User: How does this antibody Fv sit on its target, a PadR family transcriptional regulator from Holdemania?

Target: MNYDKGLIAGSSALLVLSLLKEQERYGYELIKTLKDRSNDAFDFKEGTLYPILHKMENEGWIRSENKTVNGRTRRYYAITARGVKQLEVQQEQWSHFSSAVNQVLSFQGSGS

Starting design: VH: QVQLQESGPGLVKPSQTLSLTCSFSGFSESTGGIVVGWIRQPSGKGLEWLAYIDSDDEIKYNPSLKSRLTISKDTSKNQVSLKITSVTAADTAVYFCARRTNYFFAYWGQGTLVTVSS VL: DIQMTQSTSSLSASVGDRVTITCRASQRVDDYLAWYQQKPGKAVKLLIYYAEFLQSGVPSRFSGSGSGTDYTLTISSLQQEDFATYFCQQAYSLPYTFGQGTKLEIK

The predicted pose of the binder on its target:
Amino acid sequence: MNYDKGLIAGSSALLVLSLLKEQERYGYELIKTLKDRSNDAFDFKEGTLYPILHKMENEGWIRSENKTVNGRTRRYYAITARGVKQLEVQQEQWSHFSSAVNQVLSFQGSGS
Amino acid sequence: QVQLQESGPGLVKPSQTLSLTCSFSGFSESTGGIVVGWIRQPSGKGLEWLAYIDSDDEIKYNPSLKSRLTISKDTSKNQVSLKITSVTAADTAVYFCARRTNYFFAYWGQGTLVTVSS
Amino acid sequence: DIQMTQSTSSLSASVGDRVTITCRASQRVDDYLAWYQQKPGKAVKLLIYYAEFLQSGVPSRFSGSGSGTDYTLTISSLQQEDFATYFCQQAYSLPYTFGQGTKLEIK
């Protein structure tokens, strides 16, 4: 299934912050976890996800560092205090938005 | 749901090696990663962080004990182990394992008492 | 190493009281601070992370505040189950270090 680019972009920070609130993760783990939990609906490529992570780091929502284990270097991401607050904001926004959309879609006209 | 439980020998003689095992459930390398640390508490005293091991087997030890500590992970058994060599009475404590989440220990075991006595 | 100091080792209070427990770091820890609750024979419980955020399942009567080096845990209306020992912990730099604890006792 191919999702609209705007829908994917609009939900990326929410999804990433949610996963990082559970546990700090390497970038490849974010890609894998998004794909696995969505039954392949969110199949981000590295070239798509890493610019999003860069923007989120510039906002101060996440922090990254390089870690080297057994000769391999990978970028490691953790949610910040600001990121936790942003996740709460975005969860509330999503809840309100989806409820409003559903009210329009299910509207029953009333006369008077 | 995340659960951790420590097991240990109860009593260890001075100069011997103390071996501890943390058995856990509710997380794995594929679901949130395995990041587990060890913390101890001598009777009536504060908590002392000992070590952690992360998802990619990166290990950090408290520098004050680093030469005596070995932490390891057995992913197939959902276990993390800690060894402390050359124990003395100062190593008598309740030992906890805990899952680290975003730098903080979000879930702890109940602790196991280890007494070092001749 | 960053030393964490809880200046009060023991407090006496009654159910319904507002209780404040303080924690000072020997250098800035910039919100890398947690509060834990410990009861005998039970697993230690994370209450507050990143200085101010409640861990899931923690009652809203608990709150955290502070910045830099000075941090506070507040219980707005003490309940019977809140009598325990409380520890702060910094996660700014390794080794992770804990305050010595503040025991909250029935008055």

Expert: Every structure and outcome here is computed, with no binding measurements involved. H: and L: mark the binder's heavy and light chains, each numbered sequentially, and target residues have no prefix.

CDR-H3 lies against the target's Leu20 to Glu24 stretch and its strand residues Ala78 and Ile79. Acidic side chains in CDR-H2 pair with Lys67 and Arg74, while light-chain aromatics cover the helix bearing Ala81, Val84 and Lys85.

User: Is L:p.Tyr50Pro likely to be harmful to binding?

Expert: Yes, it is predicted to be very harmful. In the starting design, this CDR-L2 tyrosine hydrogen-bonds to the backbone of Ile79 and rests against Thr80 and Ala81. With proline, no reliable binding pose emerges. Proline removes the aromatic ring and restricts the backbone, and either could be responsible.

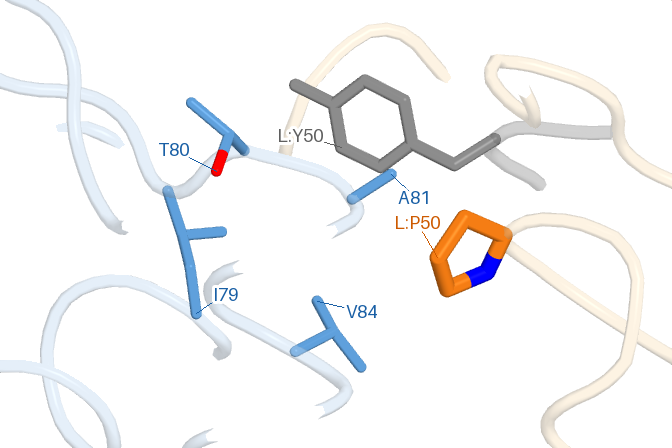
The site of L:p.Tyr50Pro, with the old side chain gray, the new one orange, and target residues Ile79, Thr80, Ala81 and Val84 blue. These views use one predicted model apiece and draw its polar contacts as dashes; the text counts only contacts that most of the models share.

User: What's the binding outcome of L:p.Phe53Thr?

Expert: A predicted reduction. The CDR-L2 phenylalanine lies across Ala81, Val84 and Lys85, whereas threonine makes no lasting contact, probably because it is too short. The binder also shifts, losing the salt bridge from H:Asp54 to Lys67 and bringing H:Asp56 near the similarly charged Glu29.

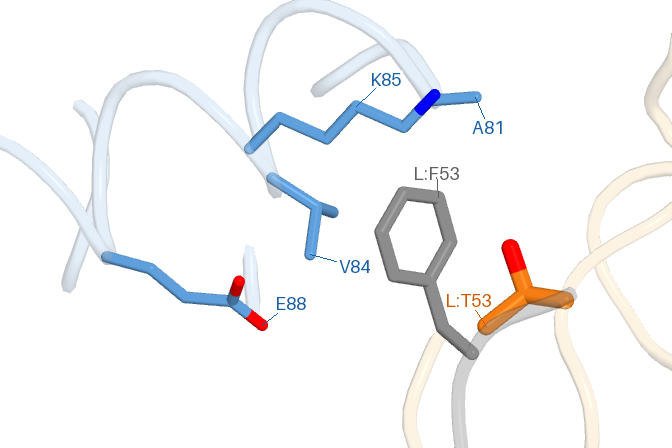
L:p.Phe53Thr beside the target's Ala81, Val84, Lys85 and Glu88.

User: Could H:p.Asp56His weaken the interaction with the target?

Expert: Yes, it is expected to weaken it. This CDR-H2 aspartate forms a salt bridge with Arg74 and a hydrogen bond to Tyr26. Histidine instead touches Tyr26 and Tyr76 and bonds to Glu29. The pose moves, placing H:Asp54 near the acidic Glu24 and taking L:Phe53 off Ala81. The new contacts apparently cannot make up for the lost charge pair and the displacement.

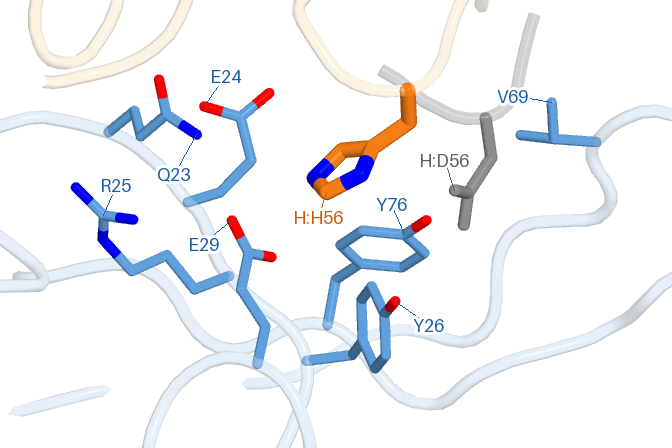
H:p.Asp56His with target residues including Glu24, Tyr26, Glu29 and Tyr76.

User: How would L:p.Tyr49Leu change the interaction with the target?

Expert: It would weaken it, according to the prediction. Although it is a framework residue, the tyrosine reaches Val84, and leucine keeps no steady hold on the target. Elsewhere, H:Tyr103 trades Ala78 for Arg63. Hydrophobicity alone seems insufficient here without the ring's reach.

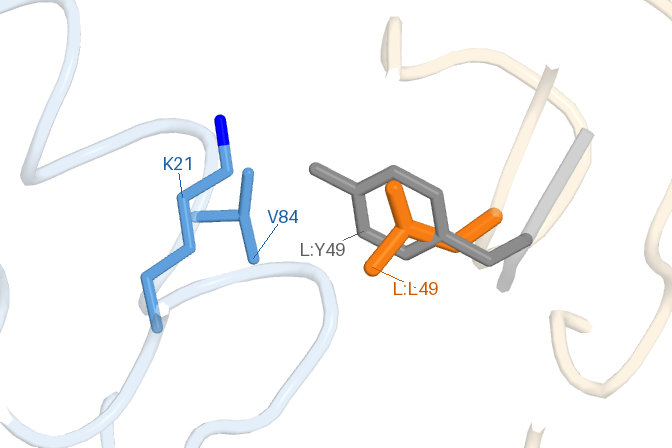
L:p.Tyr49Leu near the target's Lys21 and Val84.

User: Is H:p.Asp54Met a neutral change as far as binding goes?

Expert: No, it's predicted to be beneficial, and this mutant replaces the start as the best design so far. The CDR-H2 aspartate's salt bridge with Lys67 gives way to methionine packing against Tyr76, and the backbone of H:Gly33 gains a hydrogen bond to Glu29. A flexible nonpolar side chain on an aromatic ring may be worth more here than a charge pair that competes with water.

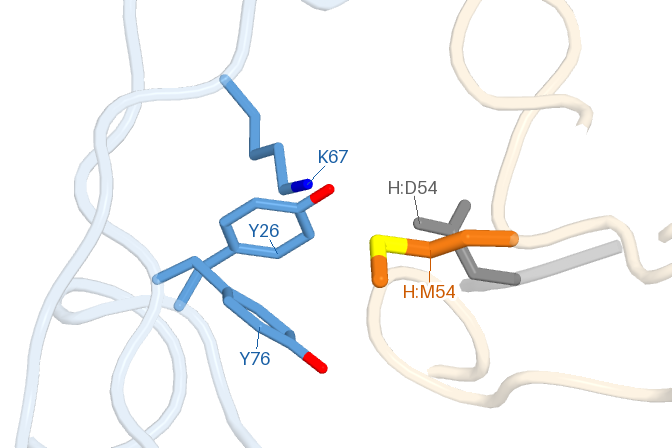
H:p.Asp54Met among the target's Tyr26, Lys67 and Tyr76.

User: With H:Met54 kept, is H:p.Gly33Lys likely to make the binder stickier toward the target?

Expert: No, it is modelled as less sticky. Lysine at this CDR-H1 position leans on Tyr26 and Tyr76, but glycine's backbone hydrogen bond to Glu29 is gone. Adding a side chain may hinder the loop's close approach.

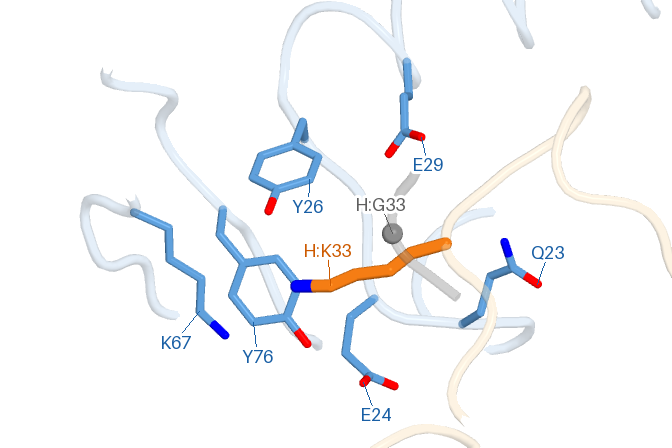
H:p.Gly33Lys with target residues including Tyr26, Glu29 and Tyr76.

User: Is H:p.Asn102Lys likely to harm binding?

Expert: Yes, the predicted harm is severe. In the best design so far, this CDR-H3 asparagine hydrogen-bonds to the backbones of Leu20 and Ile79, sits against Ile79, and bonds through its own backbone to Glu24. The lysine mutant cannot be placed with confidence. A long, charged side chain probably cannot reproduce the compact amide's fit.

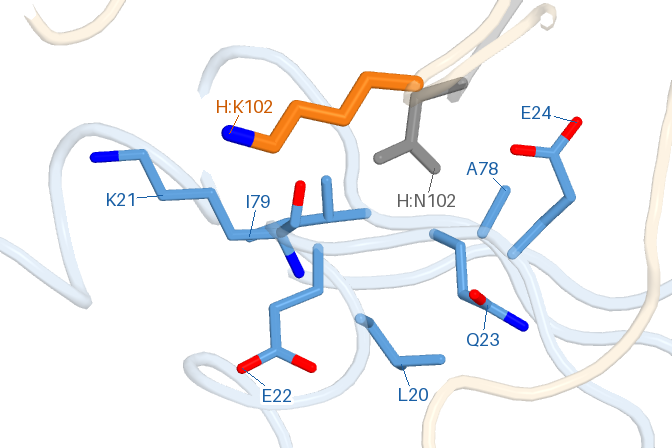
H:p.Asn102Lys laid onto the earlier design's pose, with target residues including Leu20, Glu24 and Ile79.

User: What's the binding outcome of H:p.Gly33Asp?

Expert: A large computed reduction. Where glycine offers its backbone to Glu29, aspartate leaves no dependable pose to inspect. Since lysine also does worse, side chains of either charge may fit poorly, and repulsion from Glu24 and Glu29 could add to the acid's penalty.

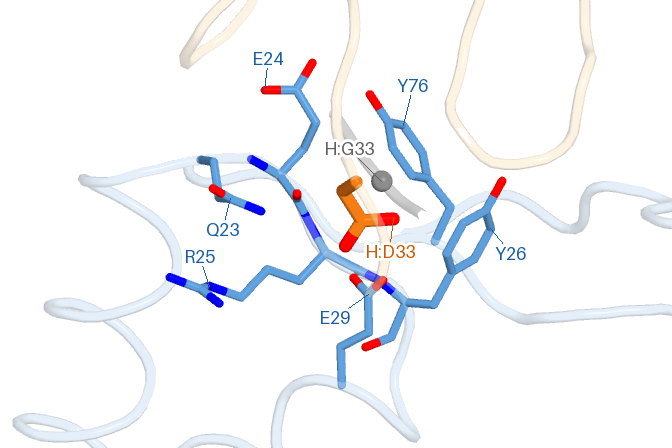
H:p.Gly33Asp laid onto the earlier design's pose, with target residues including Glu24, Tyr26 and Glu29.

User: Could H:p.Arg100Tyr weaken the interaction?

Expert: Yes, it is predicted to weaken it greatly. The CDR-H3 arginine forms a salt bridge with Glu24, and with tyrosine the binder's placement becomes uncertain. A neutral ring cannot supply that positive charge, which plausibly helps anchor the loop.

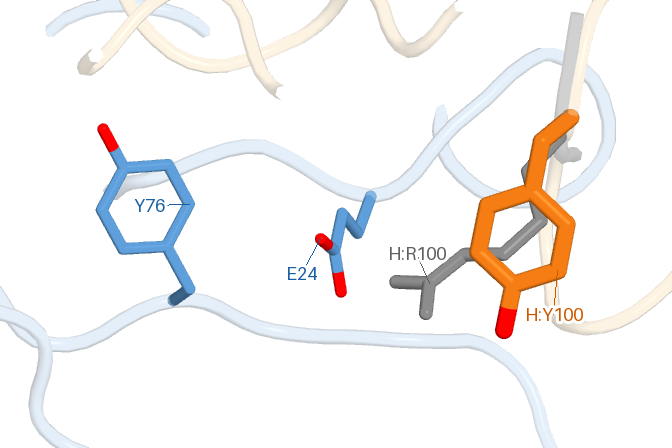
H:p.Arg100Tyr beside the target's Glu24 and Tyr76.

User: How would H:p.Tyr103Arg change the interaction?

Expert: It would be expected to weaken it sharply. Tyrosine in this CDR-H3 position covers Ala78, while arginine puts a positive charge near the target's Arg63. The hydrogen bonds from L:Tyr32 to Arg63 and from H:Gly33 to Glu29 disappear, as does the packing of H:Asn102 against Ile79. Repulsion may be unsettling the wider interface.

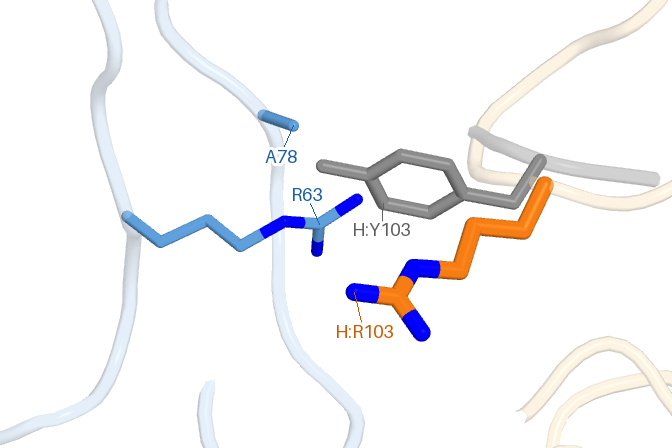
H:p.Tyr103Arg next to the target's Arg63 and Ala78.

User: Is L:p.Phe53Thr a neutral change now that H:Met54 is present?

Expert: No, it's predicted to be strongly detrimental. Threonine does touch Val84 in this background, but it lacks phenylalanine's contacts with Ala81 and Lys85. Losing in both backgrounds suggests that this helix face needs a broad side chain.

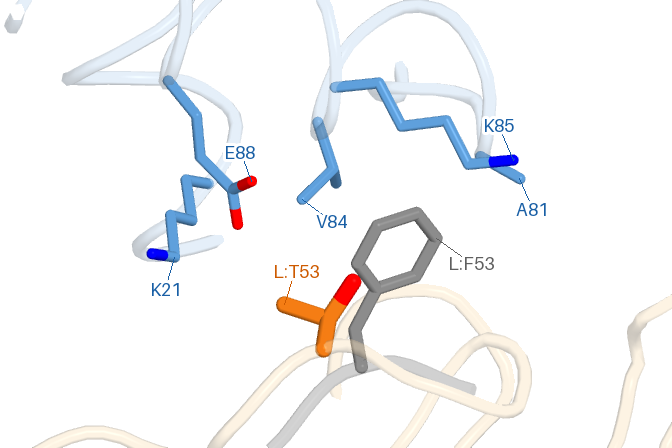
L:p.Phe53Thr with the target's Lys21, Ala81, Val84, Lys85 and Glu88.

User: Is H:p.Thr101Ile likely to make the binder stickier?

Expert: Yes, it is modelled as stickier, and H:Ile101 joins H:Met54 in the best design so far. Both threonine and isoleucine only graze Lys21 through Glu24 from this CDR-H3 position. Elsewhere, H:Gly33 loses its bond to Glu29, and H:Glu58 loses packing against Lys67 while nearing the acidic Glu65. These contacts do not explain the gain.

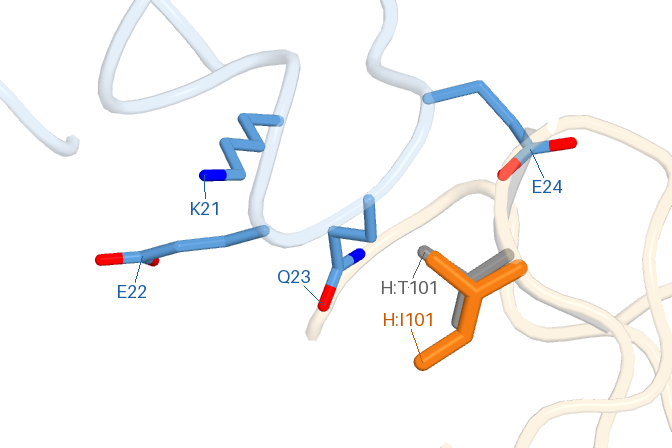
H:p.Thr101Ile alongside the target's Lys21, Glu22, Gln23 and Glu24.

User: Is H:p.Glu58Tyr likely to be harmful to binding?

Expert: No, the prediction is a benefit, so H:Tyr58 is carried forward too. The CDR-H2 glutamate pairs with Lys67 but also sits close to Glu65. Tyrosine lies against Lys67 and Val69, probably relieving repulsion while covering nonpolar surface on the strand. Other contacts adjust as well: H:Thr31 bonds to Glu29, the H:Gly32 backbone switches from Glu29 to Tyr76, and H:Asp56 lets go of Tyr26.

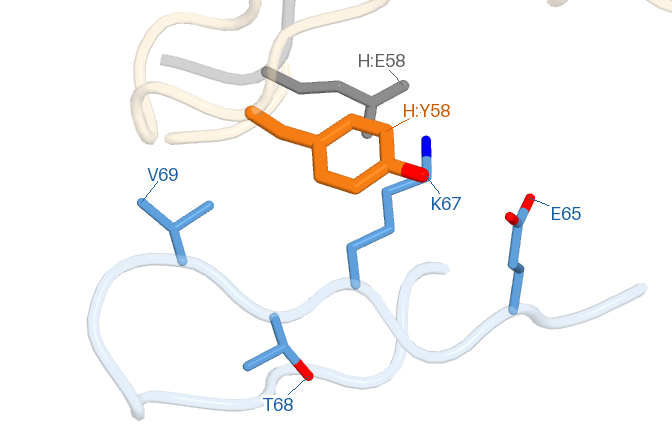
H:p.Glu58Tyr beside the target's Glu65, Lys67, Thr68 and Val69.

User: What's the binding outcome of L:p.Tyr50Phe?

Expert: No meaningful shift is predicted, so the tyrosine stays. Phenylalanine gives up the hydrogen bond to the Ile79 backbone, but keeps Thr80 and Ala81 and also touches Val84. Set beside the proline result, this suggests that the ring matters more than its hydroxyl.

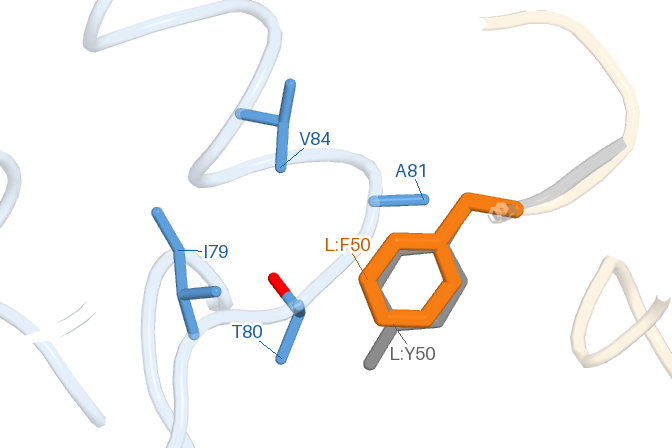
L:p.Tyr50Phe with the target's Ile79, Thr80, Ala81 and Val84.

User: Could H:p.Tyr103Phe weaken the interaction?

Expert: Unlikely; computed binding stays similar, and the change is not kept. Phenylalanine covers Ala78 as tyrosine does and also rests against Arg63. The hydroxyl appears dispensable, with either uncharged ring suiting a spot where arginine fares badly.

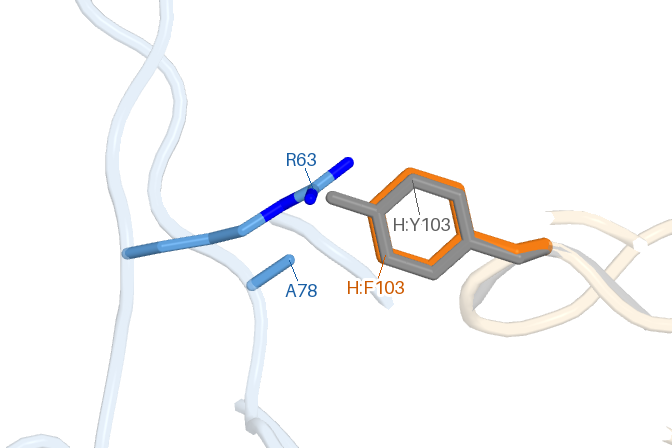
H:p.Tyr103Phe near the target's Arg63 and Ala78.

User: How would H:p.Asn102Arg change the interaction?

Expert: It is predicted to weaken it, leaving the best design so far unchanged. In this background, asparagine bonds to the backbones of Leu20 and Lys21 and touches Ile79. Arginine keeps the Lys21 bond and lies against Lys21 and Ile79, but loses the Leu20 bond. As with lysine, a long cation seems a poor substitute for the short amide.

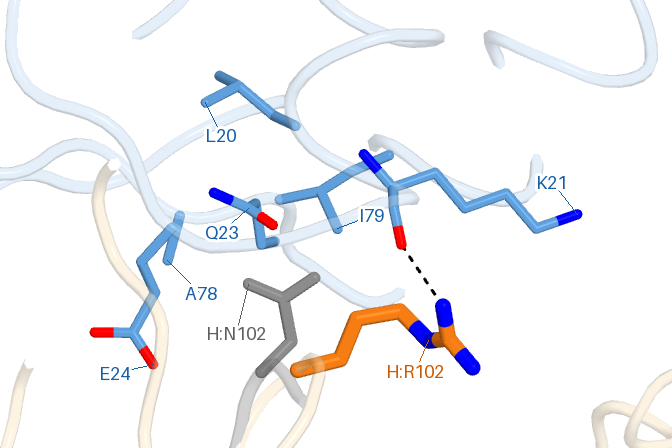
H:p.Asn102Arg with target residues including Leu20, Lys21 and Ile79.

User: Which design comes out best overall?

Expert: The one carrying H:p.Asp54Met/H:p.Glu58Tyr/H:p.Thr101Ile. It is predicted to bind far better than the start, with a confidently modelled interface.

Final design: VH: QVQLQESGPGLVKPSQTLSLTCSFSGFSESTGGIVVGWIRQPSGKGLEWLAYIMSDDYIKYNPSLKSRLTISKDTSKNQVSLKITSVTAADTAVYFCARRINYFFAYWGQGTLVTVSS VL: DIQMTQSTSSLSASVGDRVTITCRASQRVDDYLAWYQQKPGKAVKLLIYYAEFLQSGVPSRFSGSGSGTDYTLTISSLQQEDFATYFCQQAYSLPYTFGQGTKLEIK

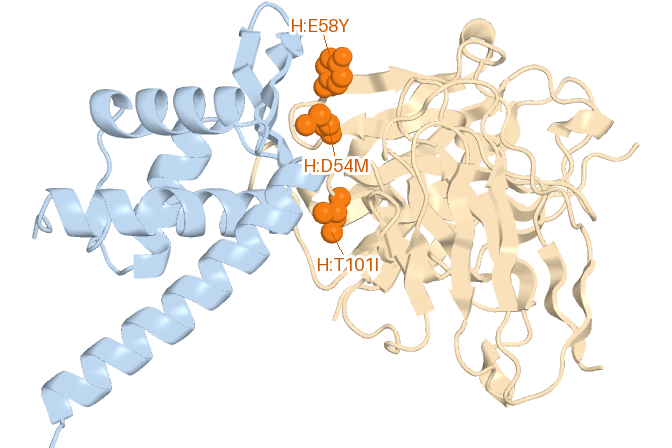
The whole final complex, with the target pale blue, the binder pale orange, and side chains that differ from the start as orange spheres.

User: What does this target want from a binder?

Expert: In CDR-H3, the predictions favor a positive charge at H:Arg100 facing Glu24, the short amide of H:Asn102 against the target's backbone, and tyrosine or phenylalanine at H:103 over Ala78. They also prefer isoleucine to threonine at H:101, for reasons the contacts leave open.

On the light chain, they favor aromatic rings at L:49, L:50 and L:53, covering the surface from Thr80 to Lys85. In CDR-H2, they favor keeping H:Asp56 paired with Arg74, but replacing the acids near Lys67 with side chains that pack: H:Met54 against Tyr76, and H:Tyr58 against Lys67 and Val69. A salt bridge is therefore not always the best use of a position.

They disfavor swapping the light-chain rings for smaller nonaromatic residues, giving H:Gly33 a charged side chain, putting a long cation at H:102, and placing a positive charge at H:103 beside the target's Arg63.